# Shaping a helical minibinder against a DUF2255 protein

The target, a DUF2255 family protein from a Chloroflexota bacterium, possibly a single domain of it: MTERFPADIQALLAQAEEIEIVTSEHDQGPRHVTIIWPVVDDQGHVLVRSVRGTRGRWFREAVANPSVAILVDGREIPATALVATDEERVAAASRGYRSKYPPGPSVDAMLRDRVLGTTLELVPR

The starting design, a 90-residue minibinder: GIDALLPFLEMDDRREQRAAYDRLVASYRNDPIPPSNAALGVEAVRVMQLIVMVAQEDPDADDPEVQAELRELYKQLKRIRKELEAEAAQ

The predicted pose of the binder on its target:
Amino acid sequence: MTERFPADIQALLAQAEEIEIVTSEHDQGPRHVTIIWPVVDDQGHVLVRSVRGTRGRWFREAVANPSVAILVDGREIPATALVATDEERVAAASRGYRSKYPPGPSVDAMLRDRVLGTTLELVPR
Amino acid sequence: GIDALLPFLEMDDRREQRAAYDRLVASYRNDPIPPSNAALGVEAVRVMQLIVMVAQEDPDADDPEVQAELRELYKQLKRIRKELEAEAAQ
């Protein structure tokens, strides 16, 4: 149930400044590829957030169809997107963004209240 | 570097901006930002990443909410460019 990506995939995602997420409204619909910023917390959770909040198309598609994929380092990795409704994972994502990205307007955009509810955990599929 | 910021700021075609951003990111991965401006250069690339992430959801440039979000990000990028120019003049 709470499976983690293998350690080498966790390391790849922790190191990557950006990745791409592949989403679609449904499995037979057009696929959309979006650049996003991943973080990996100290328990190995892969967490992502929409800088556009709930208006982000990739976020809306991932909620409607959790069968997504990660594109990183030339690899396509199947994943399931789970909405993080608990304060612990939302806070872990915020700590991850602060730790991985130096202070400045770019990371501040990922820490604003209006985007916190778009925190998703990506798990292996 | 700083010279890549001006073409990005002046492009008004979303697909051209995405292509320019992709070339810039590839350049930074192979040729690191100069040490004197390293922190500001990295932040500029990150703000450009946000612009691409926001812009790609409005390819026809007709969503006023996306356009407002982009205007704020362009202000941030222009501010960073001014800081880089000021440091280069010293």

The site ran from a target strand carrying Val33 to Ile36, past Trp37 and the nearby acids Glu17, Glu18 and Glu20, to an arginine-rich stretch between Ser50 and Trp58. A helix bearing Pro105 and Ser106 formed another edge. Every structure and binding outcome here came from prediction, with nothing measured in a lab.

Each round made one or more swaps in the binder and was compared with the baseline, the best design up to that point.

## The second helix and its neighbors

Round 1 tried E57Q. The binder's Glu57, on its second helix, formed a salt bridge with the target's Arg52, lay against Gly56 and Arg57, and hydrogen-bonded to the backbone of Arg57 and Trp58. The variant was less likely to bind, by the model, and had no reliable placement on the target. Glutamine keeps the shape of glutamate but drops the charge, which suggests that this spot, lined with arginine and backbone NH groups, needed an anion.

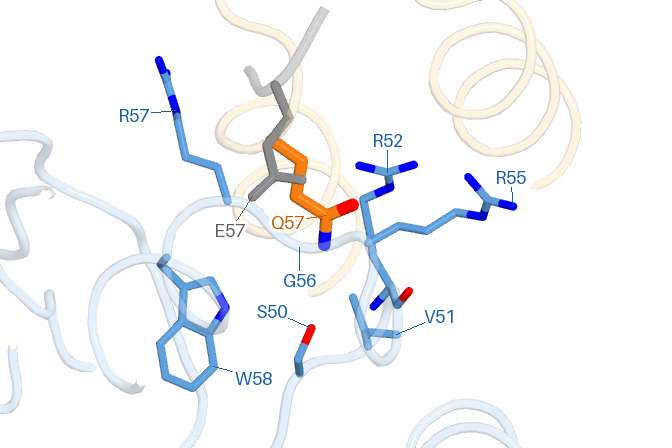
E57Q overlaid on the baseline pose near the target's Arg52, Arg57 and Trp58, with the old side chain gray, the new one orange and target residues blue. The close-ups each come from a single predicted structure, whose polar contacts are dashed; the text follows the consensus of the predictions, so the two can differ.

Round 2 combined R46M+E57Q+E65W. Besides Glu57, this replaced the binder's Arg46, which paired with the target's Glu17 and leaned on Trp37, Tyr101, Pro102 and Ser106, and the binder's Glu65, which paired with the target's Arg55. The model rated binding less likely and could not settle on a pose. All these swaps removed salt-bridging charges, though E57Q alone could have explained the result.

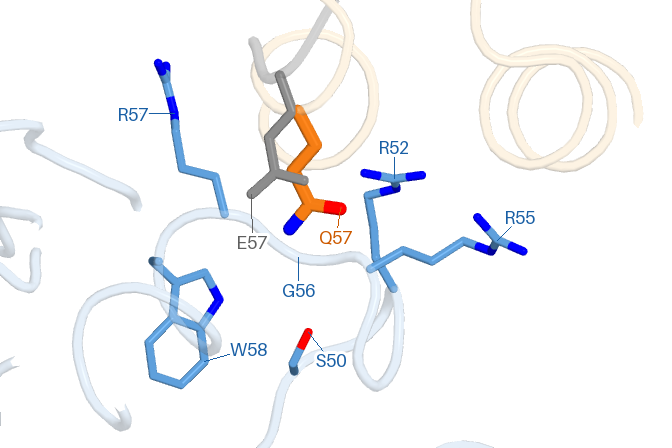
E57Q overlaid on the baseline pose, beside the target's Arg52, Arg55 and Arg57.

In round 3, M53L+E57Q joined the same glutamine to a change at the binder's Met53, which rested on the target's Ile35 and Val51. Predicted binding was again less likely, with no dependable complex. Leucine is a reasonable hydrophobic substitute for methionine, but its own effect could not be separated from that of E57Q.

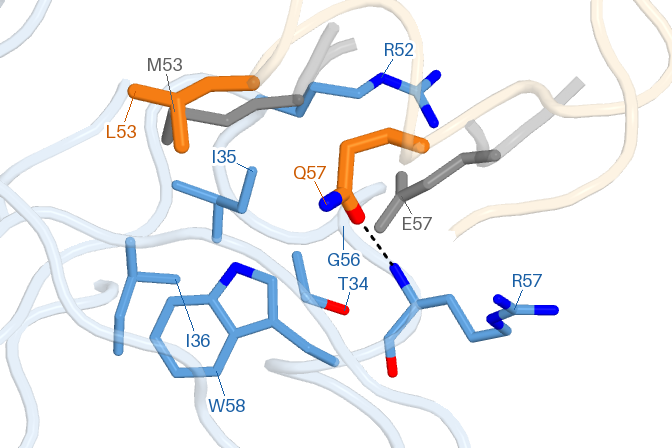
M53L+E57Q with the target's Ile35, Arg52 and Trp58.

Round 4 was Q56R+E57Q+V66A. The binder's Gln56 had touched the target's Thr34, while its Val66 only grazed the target's Arg52. This design also came out less likely to bind, and its computed position was uncertain. Adding a positive charge near the target's arginines may have compounded the loss of the acid.

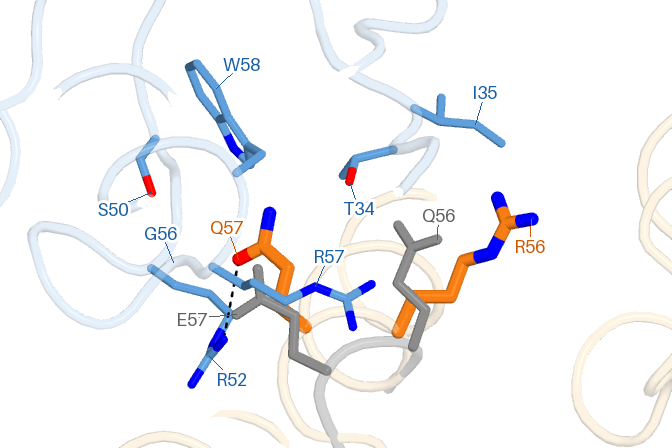
Q56R+E57Q with the target's Thr34, Ile35 and Arg57.

Round 5 made R18F+Q49H+E57W. The binder's Arg18 had paired with the target's Glu20 and touched Ile35, its Gln49 had hydrogen-bonded to the target's Glu18 and Trp37, and Glu57 had held the Arg52 stretch. The predicted chance of binding fell, and no trustworthy pose emerged. Tryptophan seemed a poor substitute for a backbone-binding acid, although the other swaps may have contributed.

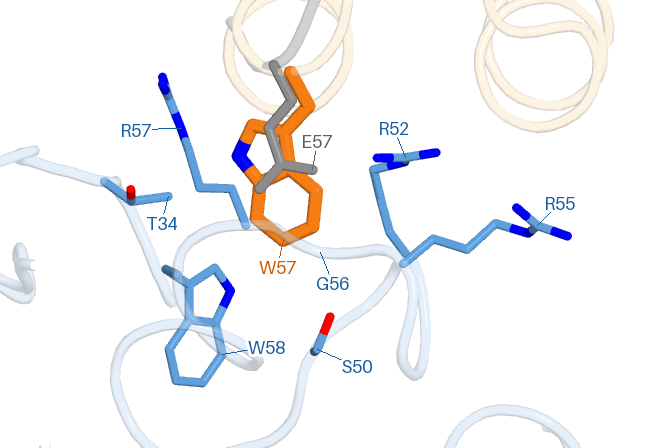
E57W overlaid on the baseline pose, near the target's Arg52, Arg57 and Trp58.

With E43Q+E57Q, round 6 neutralized both Glu57 and the binder's Glu43, which sat against the target's Gly104 and Pro105 and hydrogen-bonded to Ser106. The model judged the pair less likely to bind and left its docking unresolved. With E57Q present, this said little about position 43.

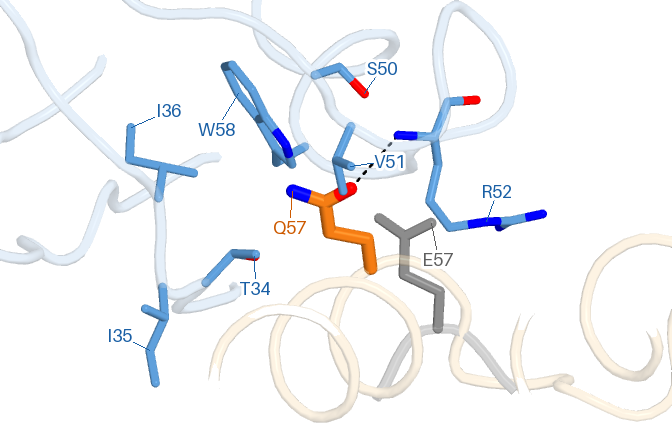
E57Q with the target's Ser50, Val51, Arg52 and Trp58.

Round 7 tested Y21H+E57S+E69N. The binder's Tyr21 had hydrogen-bonded to the target's Glu18, and its Glu57 and Glu69 had both paired with the target's Arg52. Binding looked less likely to the model, which found no convincing arrangement. Stripping that arginine of its acidic partners was a plausible cause, though no swap here was tested alone.

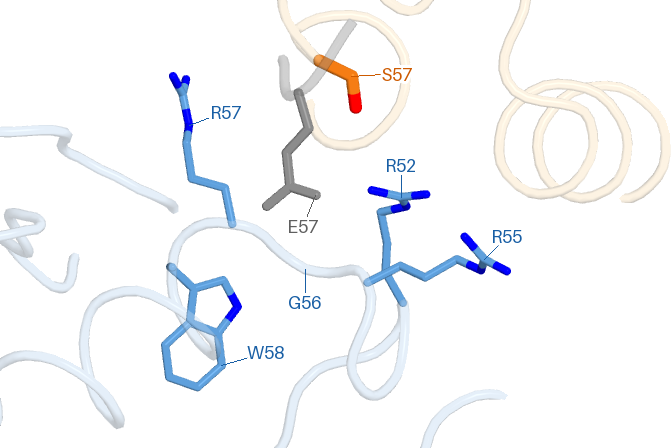
E57S overlaid on the baseline pose, beside the target's Arg52, Gly56 and Arg57.

## The patch around the target's Val51 and Arg55

Round 8 made the single swap L50Q. The binder's Leu50 nestled against the target's Val51 and Ser106. By the model, the variant was less likely to bind, and it could not be placed with confidence. Burying a polar amide against valine probably cost hydration without offering enough hydrogen bonds in return.

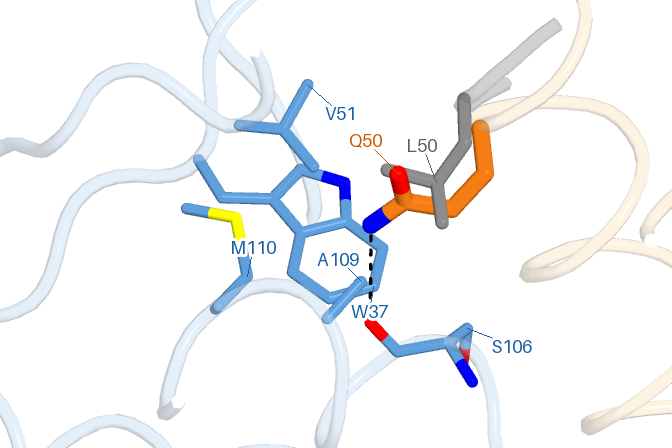
L50Q among the target's Trp37, Val51, Ser106 and Met110.

Round 9, E65D, shortened the binder's Glu65, the third-helix partner of the target's Arg55. The predicted likelihood of binding stayed about the same. Aspartate kept both the packing and the salt bridge, presumably because the flexible arginine could reach either acid. The starting design remained the baseline.

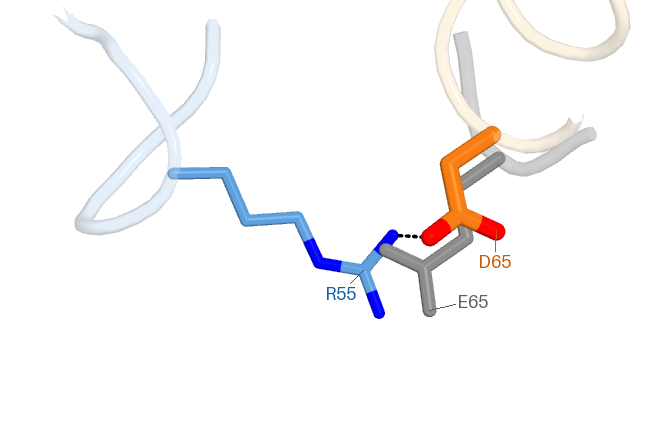
E65D beside the target's Arg55.

## The Pro105 edge and the Ile35 strand

Round 10 tried E43D, shortening the binder acid that touched the target's Gly104 and Pro105 and hydrogen-bonded to Ser106. The model found this design far more likely to bind, and it became the baseline.

Asp43 touched only the target's Pro105, and the whole binder shifted. Its Glu10 gained salt bridges to the target's Arg112 and Arg114. Meanwhile, the binder's Arg18 left the target's Ile35, its Tyr21 lost the bond to Glu18, and its Gln49 stopped packing against Trp37. The longer glutamate may have held the binder in a less favorable position, despite its hydrogen bonds.

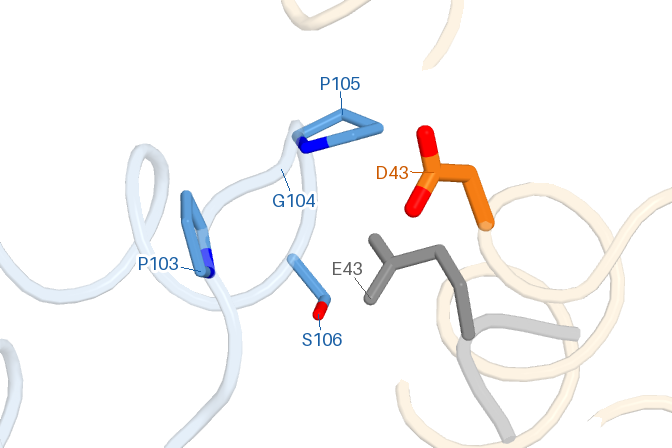
E43D next to the target's Gly104, Pro105 and Ser106.

Round 11 brought D43A+L50M+K75Y. The binder's Asp43 touched the target's Pro105, its Leu50 now lay against Trp37, Val51 and Ser106, and its Lys75 had no lasting contact. The combination was more likely to bind, by the model, and all three swaps were carried forward.

Ala43 made no consistent contact. Met50 kept leucine's partners and also reached the target's Met110, while Tyr75 settled against the target's Glu18 and Ile35 and hydrogen-bonded to Glu20. Some contacts were traded away, including the salt bridge from the binder's Arg46 to the target's Glu17. Fuller hydrophobic packing and a tyrosine suited to a mixed greasy and acidic surface could both have helped, but neither was isolated.

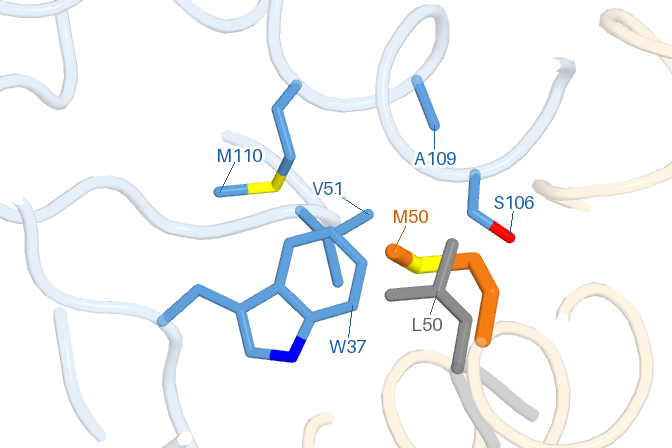
L50M with the target's Trp37, Val51, Ser106 and Met110.

Round 12 paired Q56L+A68K. The binder's Gln56 touched the target's Thr34 and Ile35 and hydrogen-bonded to the Ile35 backbone; its Ala68 had no regular partner. The modelled chance of binding rose, making this the new baseline.

Leu56 rested on the target's Ile35, and Lys68 stayed out of steady contact. The binder's Met53 regained its contact with Ile35, and its Glu57 picked up packing and a hydrogen bond to the backbone of the target's Val51. A few contacts disappeared, among them a salt bridge from the binder's Arg71 to the target's Glu20. A more hydrophobic cover over Ile35 was a plausible explanation, though the credit belonged to the pair.

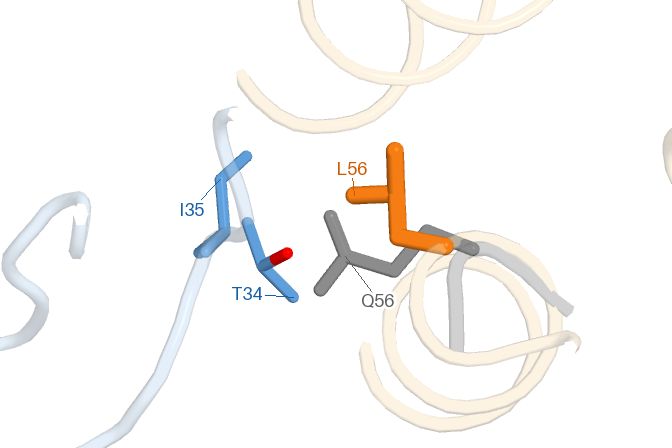
Q56L beside the target's Thr34 and Ile35.

## The third helix and the flanking contacts

Round 13 made Y74S. The binder's Tyr74 lay across the target's Glu18 and Ile35 and hydrogen-bonded to Glu18. The model considered the variant far less likely to bind. Serine scarcely reached either residue, and the binder's neighboring Tyr75 lost its hold on the target's Glu18 and Glu20. Salt bridges gained elsewhere did not compensate, suggesting that the ring both covered the target and supported its neighbors.

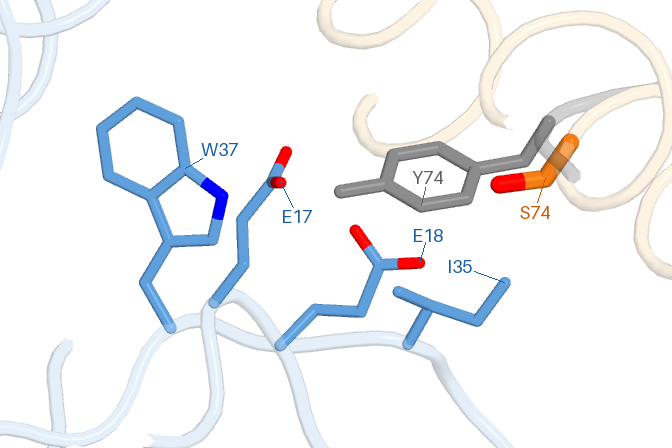
Y74S near the target's Glu18, Ile35 and Trp37.

In round 14, L24H changed the binder's Leu24, a first-helix residue resting on the target's Pro105. Binding was about as likely as before, by the model. Histidine kept that contact and also touched the target's Gly104, so this edge appeared to accept either kind of side chain. The baseline kept leucine.

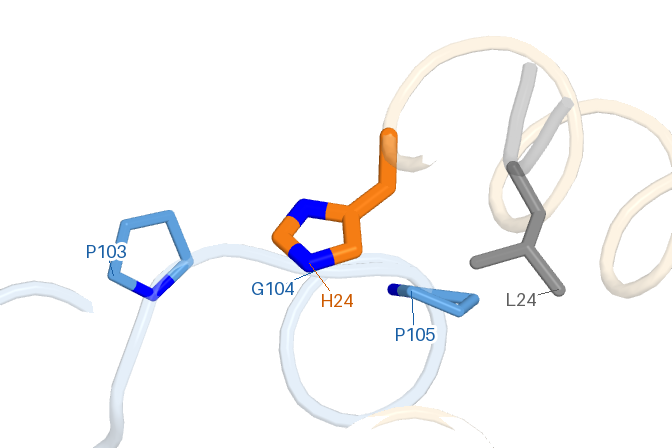
L24H beside the target's Gly104 and Pro105.

Round 15 was E57L+D62P+R71Y. By now the binder's Glu57 hydrogen-bonded to the target's Ser50 and Trp58 and to the backbone of Val51 and Arg52. The binder's Asp62 merely brushed the target's Arg57, and its Arg71 lay along the target's Val33 and Ile35, bonding to the Val33 backbone. Predicted binding became far less likely, with no credible pose. Leucine could not make the side-chain hydrogen bonds of Glu57, although proline's rigidity or the loss of Arg71 may also have mattered.

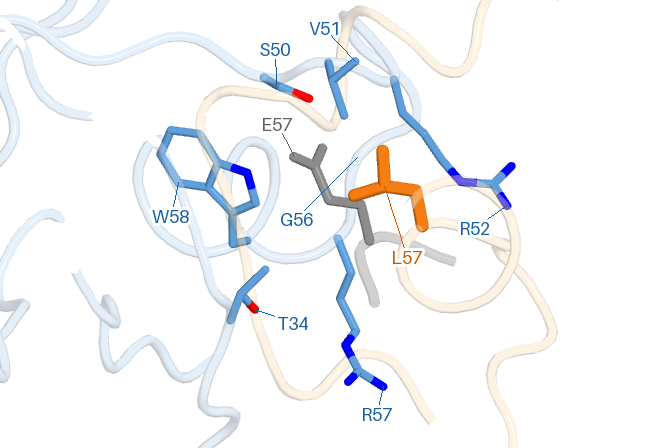
E57L overlaid on the baseline pose, among the target's Ser50, Val51, Arg52 and Trp58.

Round 16, Y74W, replaced the binder tyrosine that covered the target's Glu18 and Ile35 and bonded to Glu18. The model saw essentially no change in the likelihood of binding, and tyrosine stayed. Tryptophan packed against the same residues without the hydrogen bond. Set beside the serine result, this implied that aromatic bulk mattered more than the hydroxyl.

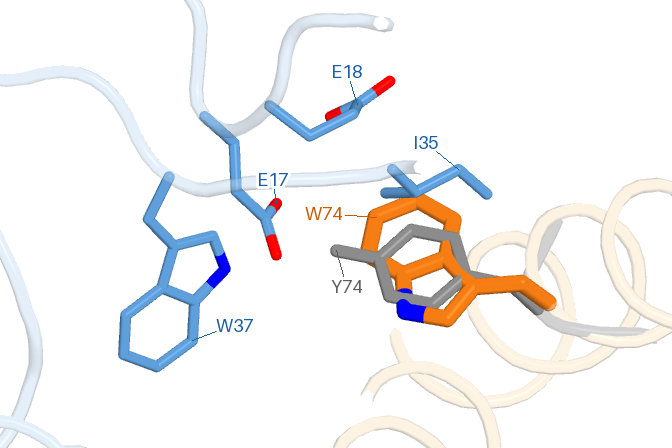
Y74W near the target's Glu18, Ile35 and Trp37.

Round 17 tried M11Q+E57F+R81Y. The binder's Met11 had no persistent contact, its Glu57 anchored the target's Ser50 to Trp58 stretch, and its Arg81 paired with the target's Glu17. The design was far less likely to bind, by the model, and lacked a well-defined pose. As with every other replacement of Glu57, losing the carboxylate was a likely cause, here perhaps worsened by losing the Arg81 salt bridge.

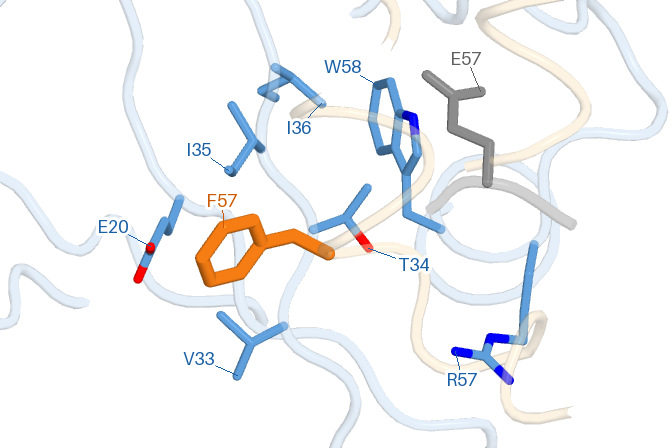
E57F overlaid on the baseline pose, with the target's Ile35, Arg57 and Trp58.

## The interface as a whole

The best design came from round 12 and carried E43A+L50M+Q56L+A68K+K75Y. It was far more likely to bind than the start, by the model, and its interface was predicted with confidence.

Its sequence: GIDALLPFLEMDDRREQRAAYDRLVASYRNDPIPPSNAALGVAAVRVMQMIVMVALEDPDADDPEVQKELRELYYQLKRIRKELEAEAAQ

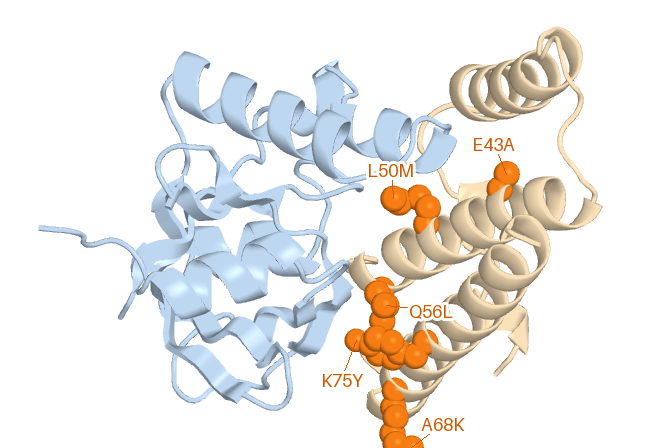
The whole final complex, with the target pale blue, the binder pale orange and side chains that differ from the start as orange spheres.

The predictions favored a glutamate at binder position 57, hydrogen-bonding into the target's Ser50 to Trp58 stretch. Every design without it fared worse, although only glutamine was tested alone. Beside it, they favored hydrophobic side chains at binder positions 50, 53 and 56, covering the target's Ile35, Trp37 and Val51.

On the binder's third helix, the model preferred a large aromatic at 74. The best design also placed Tyr75 over the target's Glu18 and Ile35, Arg71 along the strand, and Lys78 and Arg81 against the target's Glu18 and Glu17, though their separate contributions were untested. Binder position 43 did better with a short side chain, while 24 and 65 tolerated the substitutions tried.

The changes to avoid, by these predictions, were removing the acid at binder position 57, putting a polar amide at 50, and shrinking the ring at 74 to a small side chain.